Antibody recognition of the S1 motif of Rickettsia typhi ribosomal protein bS1

The surface covered in this design is a face of beta strands, edged by loops, on the S1 motif domain of small ribosomal subunit protein bS1 from Rickettsia typhi. The binder is an antibody Fv, comprising the variable domains of a heavy chain (HC) and a light chain (LC).

Target sequence: GEFVDGTIFGRVKGGFTVDLSGVVAFLPGSQVDVRPIKDPTSIMNIKQPFKILSMDKKLGNIVVSRR

Starting design: VH: EVQLVESGGGLVQPGGSLRLSCAASGFTFTVYYMNWVRQAPGKGLEWVGEIRTKPKSYTTHYAESVKGRFTISRDDSKNSLYLQMNSLKTEDTAVYYCARKDYVFVRGRLRLGPFDPWGQGTTVTVSS VL: DIVMTQTPLSLSVTPGQPASISCKSSQSLLDSYGFTSLNWVLQKPGQSPQRLIYEVSNRFSGVPDRFSGSGSGTDFTLKISRVEAEDVGVYYCMQTRKGTTFGQGTKLEIK

The two are predicted to dock like this:
Amino acid sequence: GEFVDGTIFGRVKGGFTVDLSGVVAFLPGSQVDVRPIKDPTSIMNIKQPFKILSMDKKLGNIVVSRR
Amino acid sequence: EVQLVESGGGLVQPGGSLRLSCAASGFTFTVYYMNWVRQAPGKGLEWVGEIRTKPKSYTTHYAESVKGRFTISRDDSKNSLYLQMNSLKTEDTAVYYCARKDYVFVRGRLRLGPFDPWGQGTTVTVSS
Amino acid sequence: DIVMTQTPLSLSVTPGQPASISCKSSQSLLDSYGFTSLNWVLQKPGQSPQRLIYEVSNRFSGVPDRFSGSGSGTDFTLKISRVEAEDVGVYYCMQTRKGTTFGQGTKLEIK
Repeated sequence: GEFVDGTIFGRVKGGFTVDLSGVVAFLPGSQVDVRPIKDPTSIMNIKQPFKILSMDKKLGNIVVSRR
Repeated sequence: EVQLVESGGGLVQPGGSLRLSCAASGFTFTVYYMNWVRQAPGKGLEWVGEIRTKPKSYTTHYAESVKGRFTISRDDSKNSLYLQMNSLKTEDTAVYYCARKDYVFVRGRLRLGPFDPWGQGTTVTVSS
Repeated sequence: DIVMTQTPLSLSVTPGQPASISCKSSQSLLDSYGFTSLNWVLQKPGQSPQRLIYEVSNRFSGVPDRFSGSGSGTDFTLKISRVEAEDVGVYYCMQTRKGTTFGQGTKLEIK
């Protein structure tokens, strides 16, 4: 019940930025897959499910996982 | 390639109006706050205003020097940013840049950073 | 509004020599979460502005390590350890804590 569709749209140090239907979330590099991914472009710009790990409504910081 | 391209600049008389456009491509426009910045001939950079995203109700903020005369809007379906300039004054003469407010990562947090990219600019001249 | 004041406004430097630009804000740029929204922007001759440094001291990708930023609160500095010909242009400090304001700019020229 905590999975939402999103699209990875950019990279930052430490991970990726994810579009959750207009709301921006952070995907830590450790949360991309159970194994390291060598080609990050393979998972970018593709609609896919993410699990919400934390949400701070005051700061607007949302952290997600793709694992 | 990430791009911003301004258009609509020109010569206008004091008291006139002009509408600038900024076409965005190569990135997910809908998730970025967008900004206008201007630079008068031989002068420094001056922030004009900002428009936020749909989850923030497209709220706008303006520099005091343009408040009440300029209106920023965006059309997410067209990946476009606009600046409507009314009651133009000679001191509004400048190159107008559109700029995307980027995301940066600082000490474990994703934050709004400075602008990247900037467009090439479009020139507005307000003269009799 | 937060006023940003740069000194000097113009700087002429022999290649290979260091350069230092000061930026002071009229209010602290430190927010309640411990972040300081002070950035540096470079405009090379005939070009649009480009990003250089964010959050006081963090270089963007592609920015040479001879550029360093420092400071806190209201006092900030950009240093170039050894100026090169490609470094010519106008440097702006830029705050994004409350709205956005730029310093007046510092023009860097080669002697």

The target's strands present Phe9, Val12, Thr17, Val23, Val24 and Phe26, along with the acidic Asp19 and polar Asn61. Its loops supply Lys13, Gly22, Lys58 and Leu59. Binder residues carry an HC or LC prefix and are numbered sequentially along each chain, not by an antibody scheme; unprefixed residues belong to the target.

Each mutant is compared with the parent, meaning the best design so far. All structures and binding effects here come from computation, not from experiment.

HC Y103N replaces a tyrosine in the CDR-H3 loop that lies against Phe9, Thr17 and Val24. The swap is predicted to weaken binding greatly. No reliable bound arrangement emerges, so new contacts cannot be assigned, but a short amide is probably a poor cover for this largely nonpolar patch.

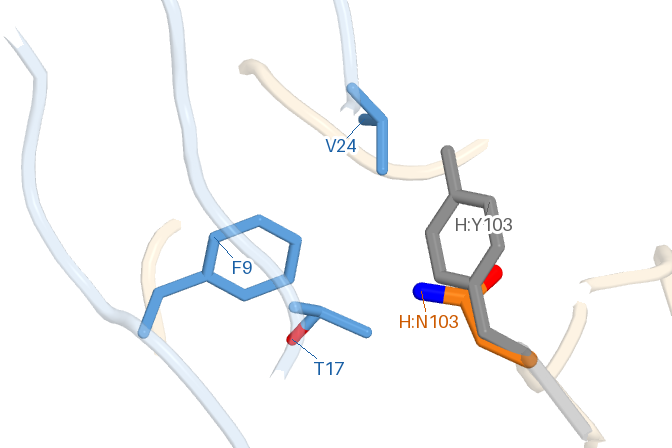
HC Y103N laid onto the parent's pose, with the old side chain gray, the new one orange, and target Phe9, Thr17 and Val24 blue. These views use one predicted model apiece and draw its polar contacts as dashes; a bond that most other predictions lack is treated as absent in the text.

In the same loop, HC L110H puts histidine where leucine meets Val12, Thr17 and Phe26. Predicted binding is far weaker, and the antibody's placement becomes uncertain. A flat, polar imidazole may fit badly where a branched hydrocarbon sat.

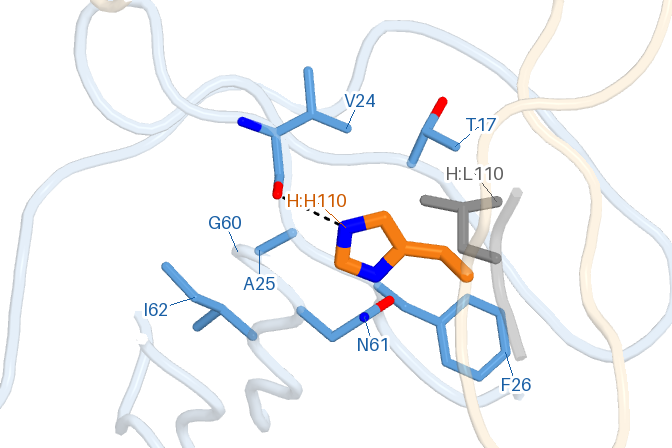
HC L110H near target Thr17, Val24, Phe26 and Asn61.

HC V31M lengthens a CDR-H1 side chain that touches Phe9, Asp19 and Val24. This is predicted to strengthen binding, and the mutant becomes the parent. Methionine keeps Phe9 and Asp19 but gives up Val24, while HC Phe105 loses contact with Lys13. The contacts do not explain the gain, though a flexible, unbranched chain may settle more comfortably here.

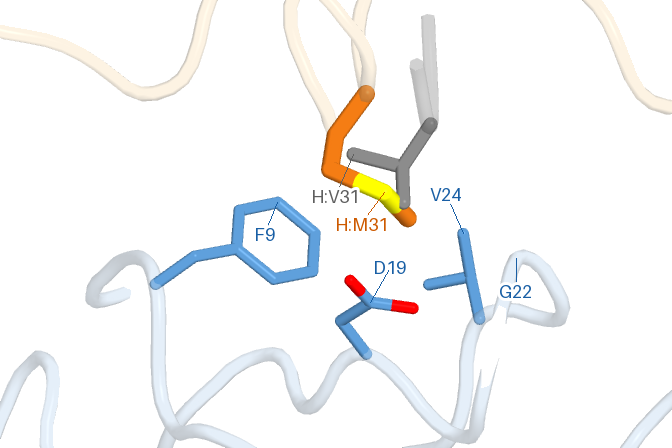
HC V31M beside target Phe9, Asp19, Gly22 and Val24.

HC Y32F removes the hydroxyl from the neighboring tyrosine, which rests on Phe9. Computed binding is essentially unchanged, and the swap is not kept. The ring still meets Phe9, and HC Met31 picks up Val24. The hydroxyl appears to contribute little.

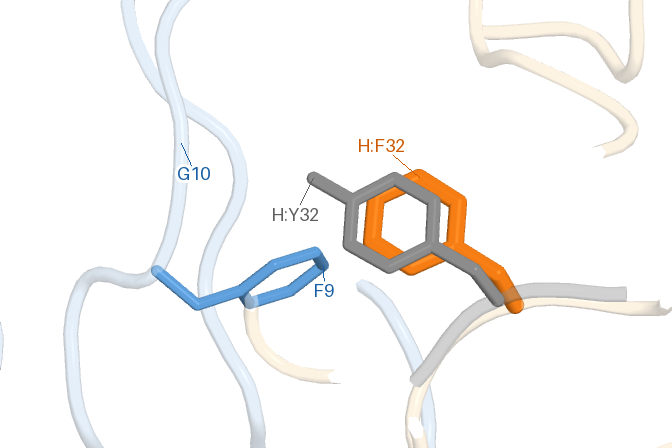
HC Y32F with target Phe9 and Gly10.

HC Y103D introduces an acid in place of the ring covering Phe9, Thr17 and Val24. A large loss of binding is predicted, and the complex cannot be modelled with confidence. Aspartate would likely leave the patch uncovered while bringing an unpaired charge close to it.

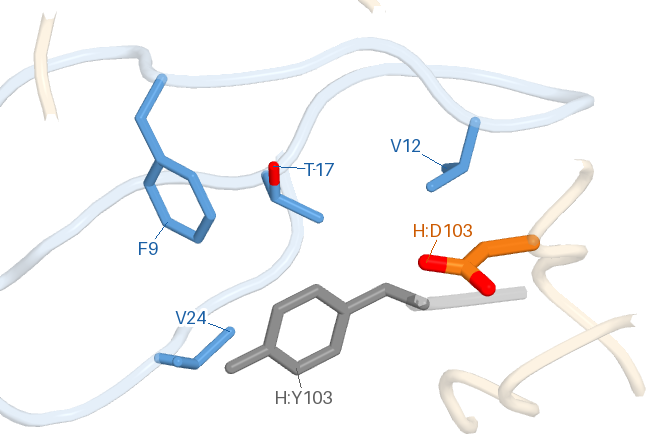
HC Y103D with target Phe9, Val12, Thr17 and Val24.

In CDR-H2, HC P55I exchanges a proline that, in this parent, touches Gly22. The swap is predicted to strengthen binding and is carried forward. Isoleucine reaches Val23 as well as Gly22, and HC Thr28 regains a contact with Phe9 seen in the starting design. A larger aliphatic group plausibly extends the packing from the target's loop onto the adjoining strand, although freeing the backbone from proline could also help.

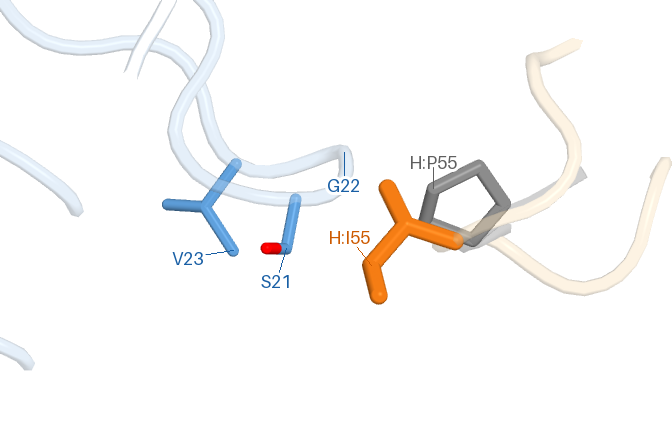
HC P55I alongside target Ser21, Gly22 and Val23.

HC Y32L trades the tyrosine on Phe9 for an aliphatic residue. Binding is expected to weaken, so tyrosine stays. Leucine still touches Phe9, which suggests that nonpolar contact alone is worth less here than the fit between aromatic rings.

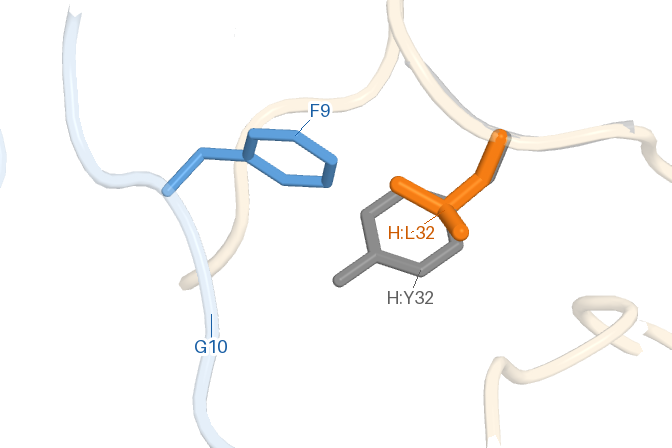
HC Y32L next to target Phe9 and Gly10.

HC Y32E replaces that same partner of Phe9 with glutamate. The mutant is predicted to bind much more weakly. Glutamate only grazes Phe9, and its carboxylate presumably prefers water to the face of a phenyl ring.

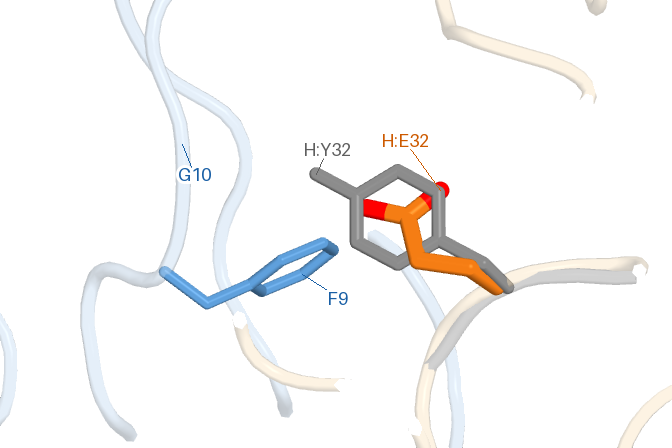
HC Y32E with target Phe9 and Gly10.

HC Y103R substitutes a long, positively charged chain for the tyrosine on Phe9, Thr17 and Val24. The prediction is weaker binding. Arginine holds on to Val24 alone. Its hydrocarbon stem and flat tip may partly imitate a ring, which would account for a milder loss than with asparagine or aspartate.

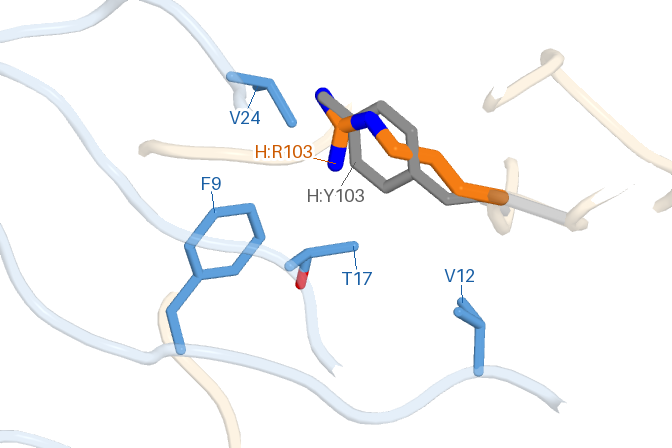
HC Y103R near target Phe9, Val12, Thr17 and Val24.

HC M31E alters the methionine that now contacts Phe9, Asp19 and Gly22. It is predicted to weaken binding sharply. Glutamate retains Phe9 and Asp19 but loses Gly22, and its negative charge sits close to that of Asp19. Repulsion probably adds to the cost of placing a charge here, and a new hydrogen bond from HC Thr28 to Asn45 does not compensate.

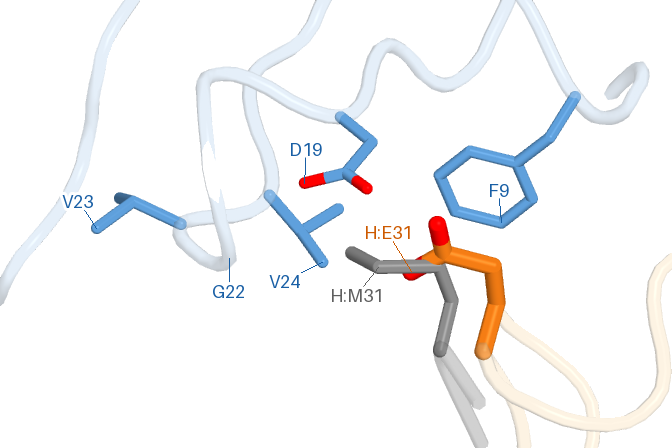
HC M31E beside target Phe9, Asp19 and Gly22.

HC M31R brings the opposite charge to the methionine's site among Phe9, Asp19 and Gly22. Modelled binding again falls steeply. Yet arginine touches Phe9, forms a salt bridge with Asp19 and donates a hydrogen bond to the Gly22 backbone, so the contacts alone do not account for the loss. Stripping water from a bulky charged group may cost more than these bonds repay.

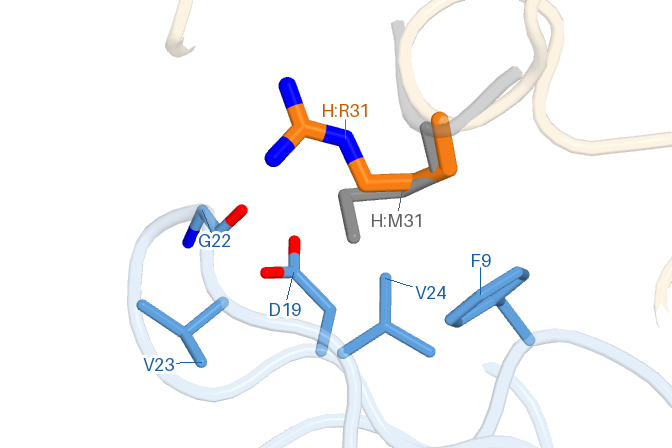
HC M31R with target Phe9, Asp19 and Gly22.

HC F105W enlarges a CDR-H3 ring that leans on Phe26. Predicted binding stays about level, and the parent is retained. Tryptophan also meets just Phe26, so its extra surface apparently finds nothing useful to cover.

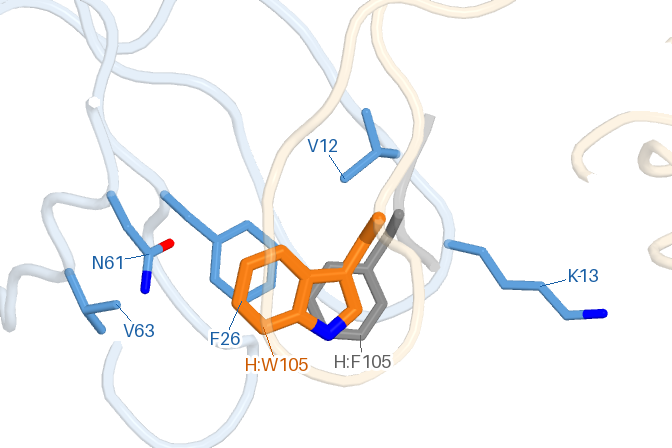
HC F105W near target Val12, Lys13 and Phe26.

HC Y103Q offers a longer amide than asparagine in place of the ring on Phe9, Thr17 and Val24. This swap is predicted to weaken binding severely and yields no trustworthy structure of the complex. The added methylene seems no substitute for a broad ring.

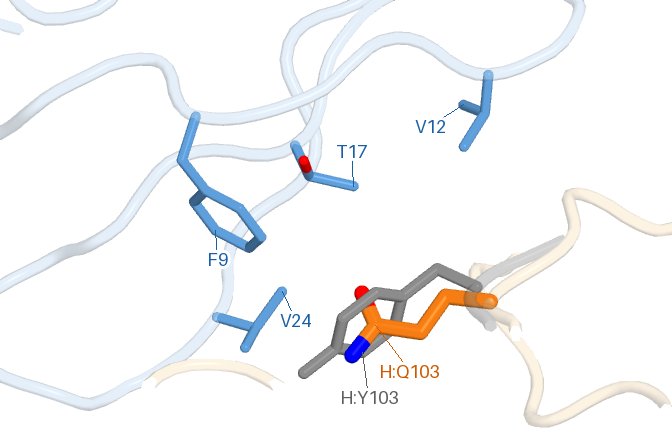
HC Y103Q laid onto the parent's pose, with target Phe9, Val12, Thr17 and Val24.

HC F105Q turns the phenylalanine against Phe26 into glutamine. Binding is predicted to strengthen, making this mutant the new parent. Glutamine keeps the Phe26 contact and forms a hydrogen bond to the Lys13 backbone, while the backbone of HC Leu110 gains one to Asn61. A slimmer side chain may let CDR-H3 seat better where the target's strands meet a loop, with the hydrogen bonds as one possible benefit.

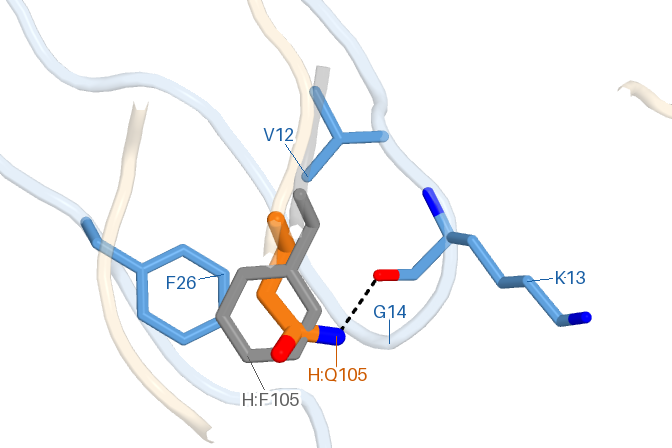
HC F105Q with target Val12, Lys13, Gly14 and Phe26.

HC M31F places a ring where methionine touches Phe9, Asp19 and Gly22. Much weaker binding is expected. Phenylalanine contacts Phe9 and Asp19 but not Gly22, and HC Thr28 parts from Phe9. Nonpolar character seems insufficient here, perhaps because a rigid ring cannot adapt to the space as methionine does.

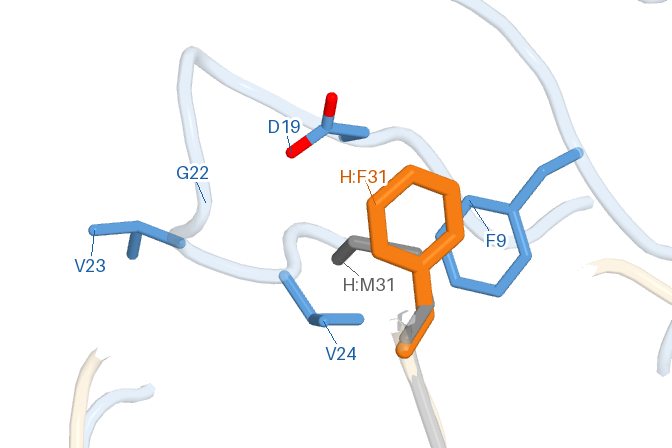
HC M31F among target Phe9, Asp19, Gly22 and Val24.

LC Y33D changes a CDR-L1 tyrosine that lies along Lys58 and Leu59 and hydrogen-bonds to the Lys58 backbone. The computed effect on binding is roughly neutral, and tyrosine is retained. Aspartate touches only Leu59, and the bond between HC Leu110 and Asn61 also disappears. These contacts may be worth little, or general attraction to nearby lysine may offset their loss, although no salt bridge appears.

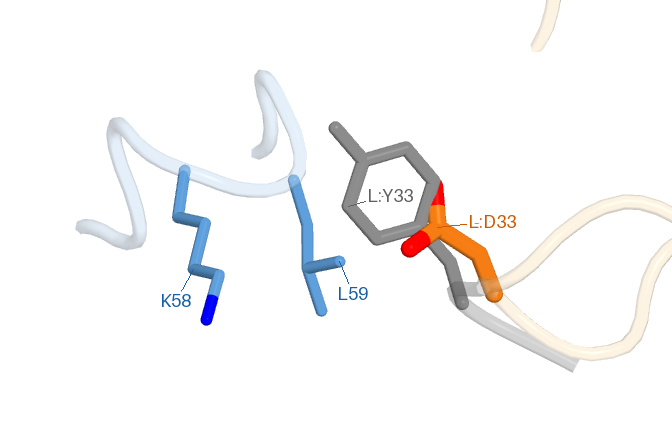
LC Y33D beside target Lys58 and Leu59.

HC Q105I removes the glutamine that touches Phe26 and bonds to the Lys13 backbone. Binding is predicted to hold steady, so the parent stands. Isoleucine loses the hydrogen bond but contacts Val12 as well as Phe26, and HC Arg109 gains a salt bridge with Asp56. The bond to Lys13 thus seems replaceable, and what the two residues share is less bulk than an aromatic side chain.

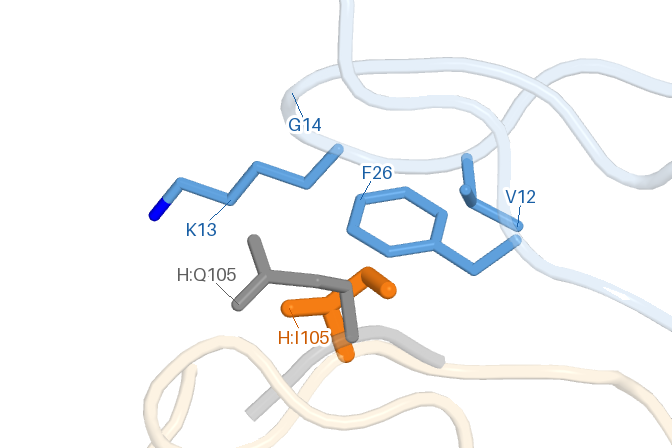
HC Q105I with target Val12, Lys13, Gly14 and Phe26.

HC Y103F takes the hydroxyl off the ring spanning Phe9, Thr17 and Val24. No appreciable change in binding is predicted, and the swap is not adopted. Phenylalanine preserves those contacts, pointing to the ring as the part that matters.

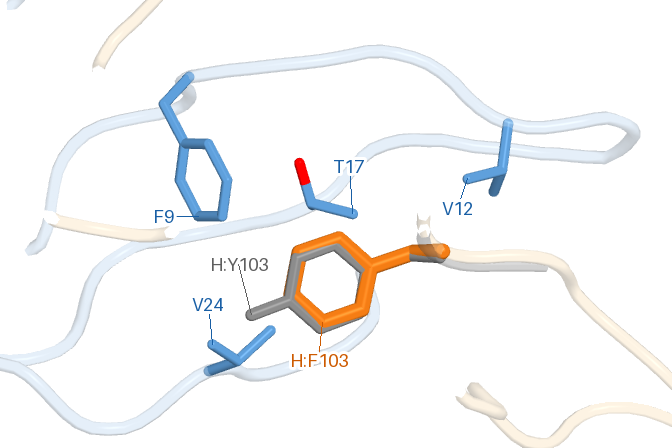
HC Y103F near target Phe9, Val12, Thr17 and Val24.

The best design overall is HC V31M+P55I+F105Q, with the LC unchanged. It is predicted to bind far more strongly than the starting design, and its interface is modelled with confidence.

Final design: VH: EVQLVESGGGLVQPGGSLRLSCAASGFTFTMYYMNWVRQAPGKGLEWVGEIRTKIKSYTTHYAESVKGRFTISRDDSKNSLYLQMNSLKTEDTAVYYCARKDYVQVRGRLRLGPFDPWGQGTTVTVSS VL: DIVMTQTPLSLSVTPGQPASISCKSSQSLLDSYGFTSLNWVLQKPGQSPQRLIYEVSNRFSGVPDRFSGSGSGTDFTLKISRVEAEDVGVYYCMQTRKGTTFGQGTKLEIK

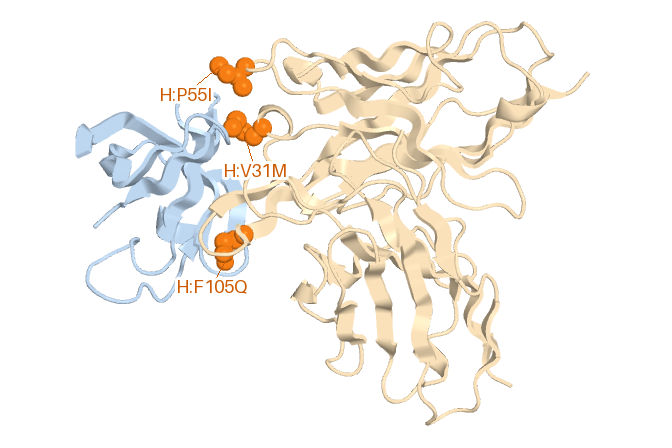
The whole final complex, with the target pale blue, the binder pale orange, and the side chains of HC V31M+P55I+F105Q as orange spheres.

Against this target, the predictions favor uncharged, well-fitted cover for the strand face, especially around Phe9. HC positions 32 and 103 call for aromatic rings, with tyrosine and phenylalanine serving about equally. Leucine suits HC 110, over Val12, Thr17 and Phe26, though histidine is the only alternative examined. HC 31 does best with flexible, nonpolar methionine, and HC 55 with an isoleucine that reaches Val23. Near the Lys13 loop, HC 105 favors a medium-sized, nonaromatic residue, either glutamine or isoleucine, while LC 33 accepts aspartate about as well as tyrosine.

The predictions argue against amides or charges at HC 103, leucine or glutamate at HC 32, and histidine at HC 110. At HC 31 they disfavor both a phenyl ring and a charge of either sign, even one that forms a salt bridge with Asp19.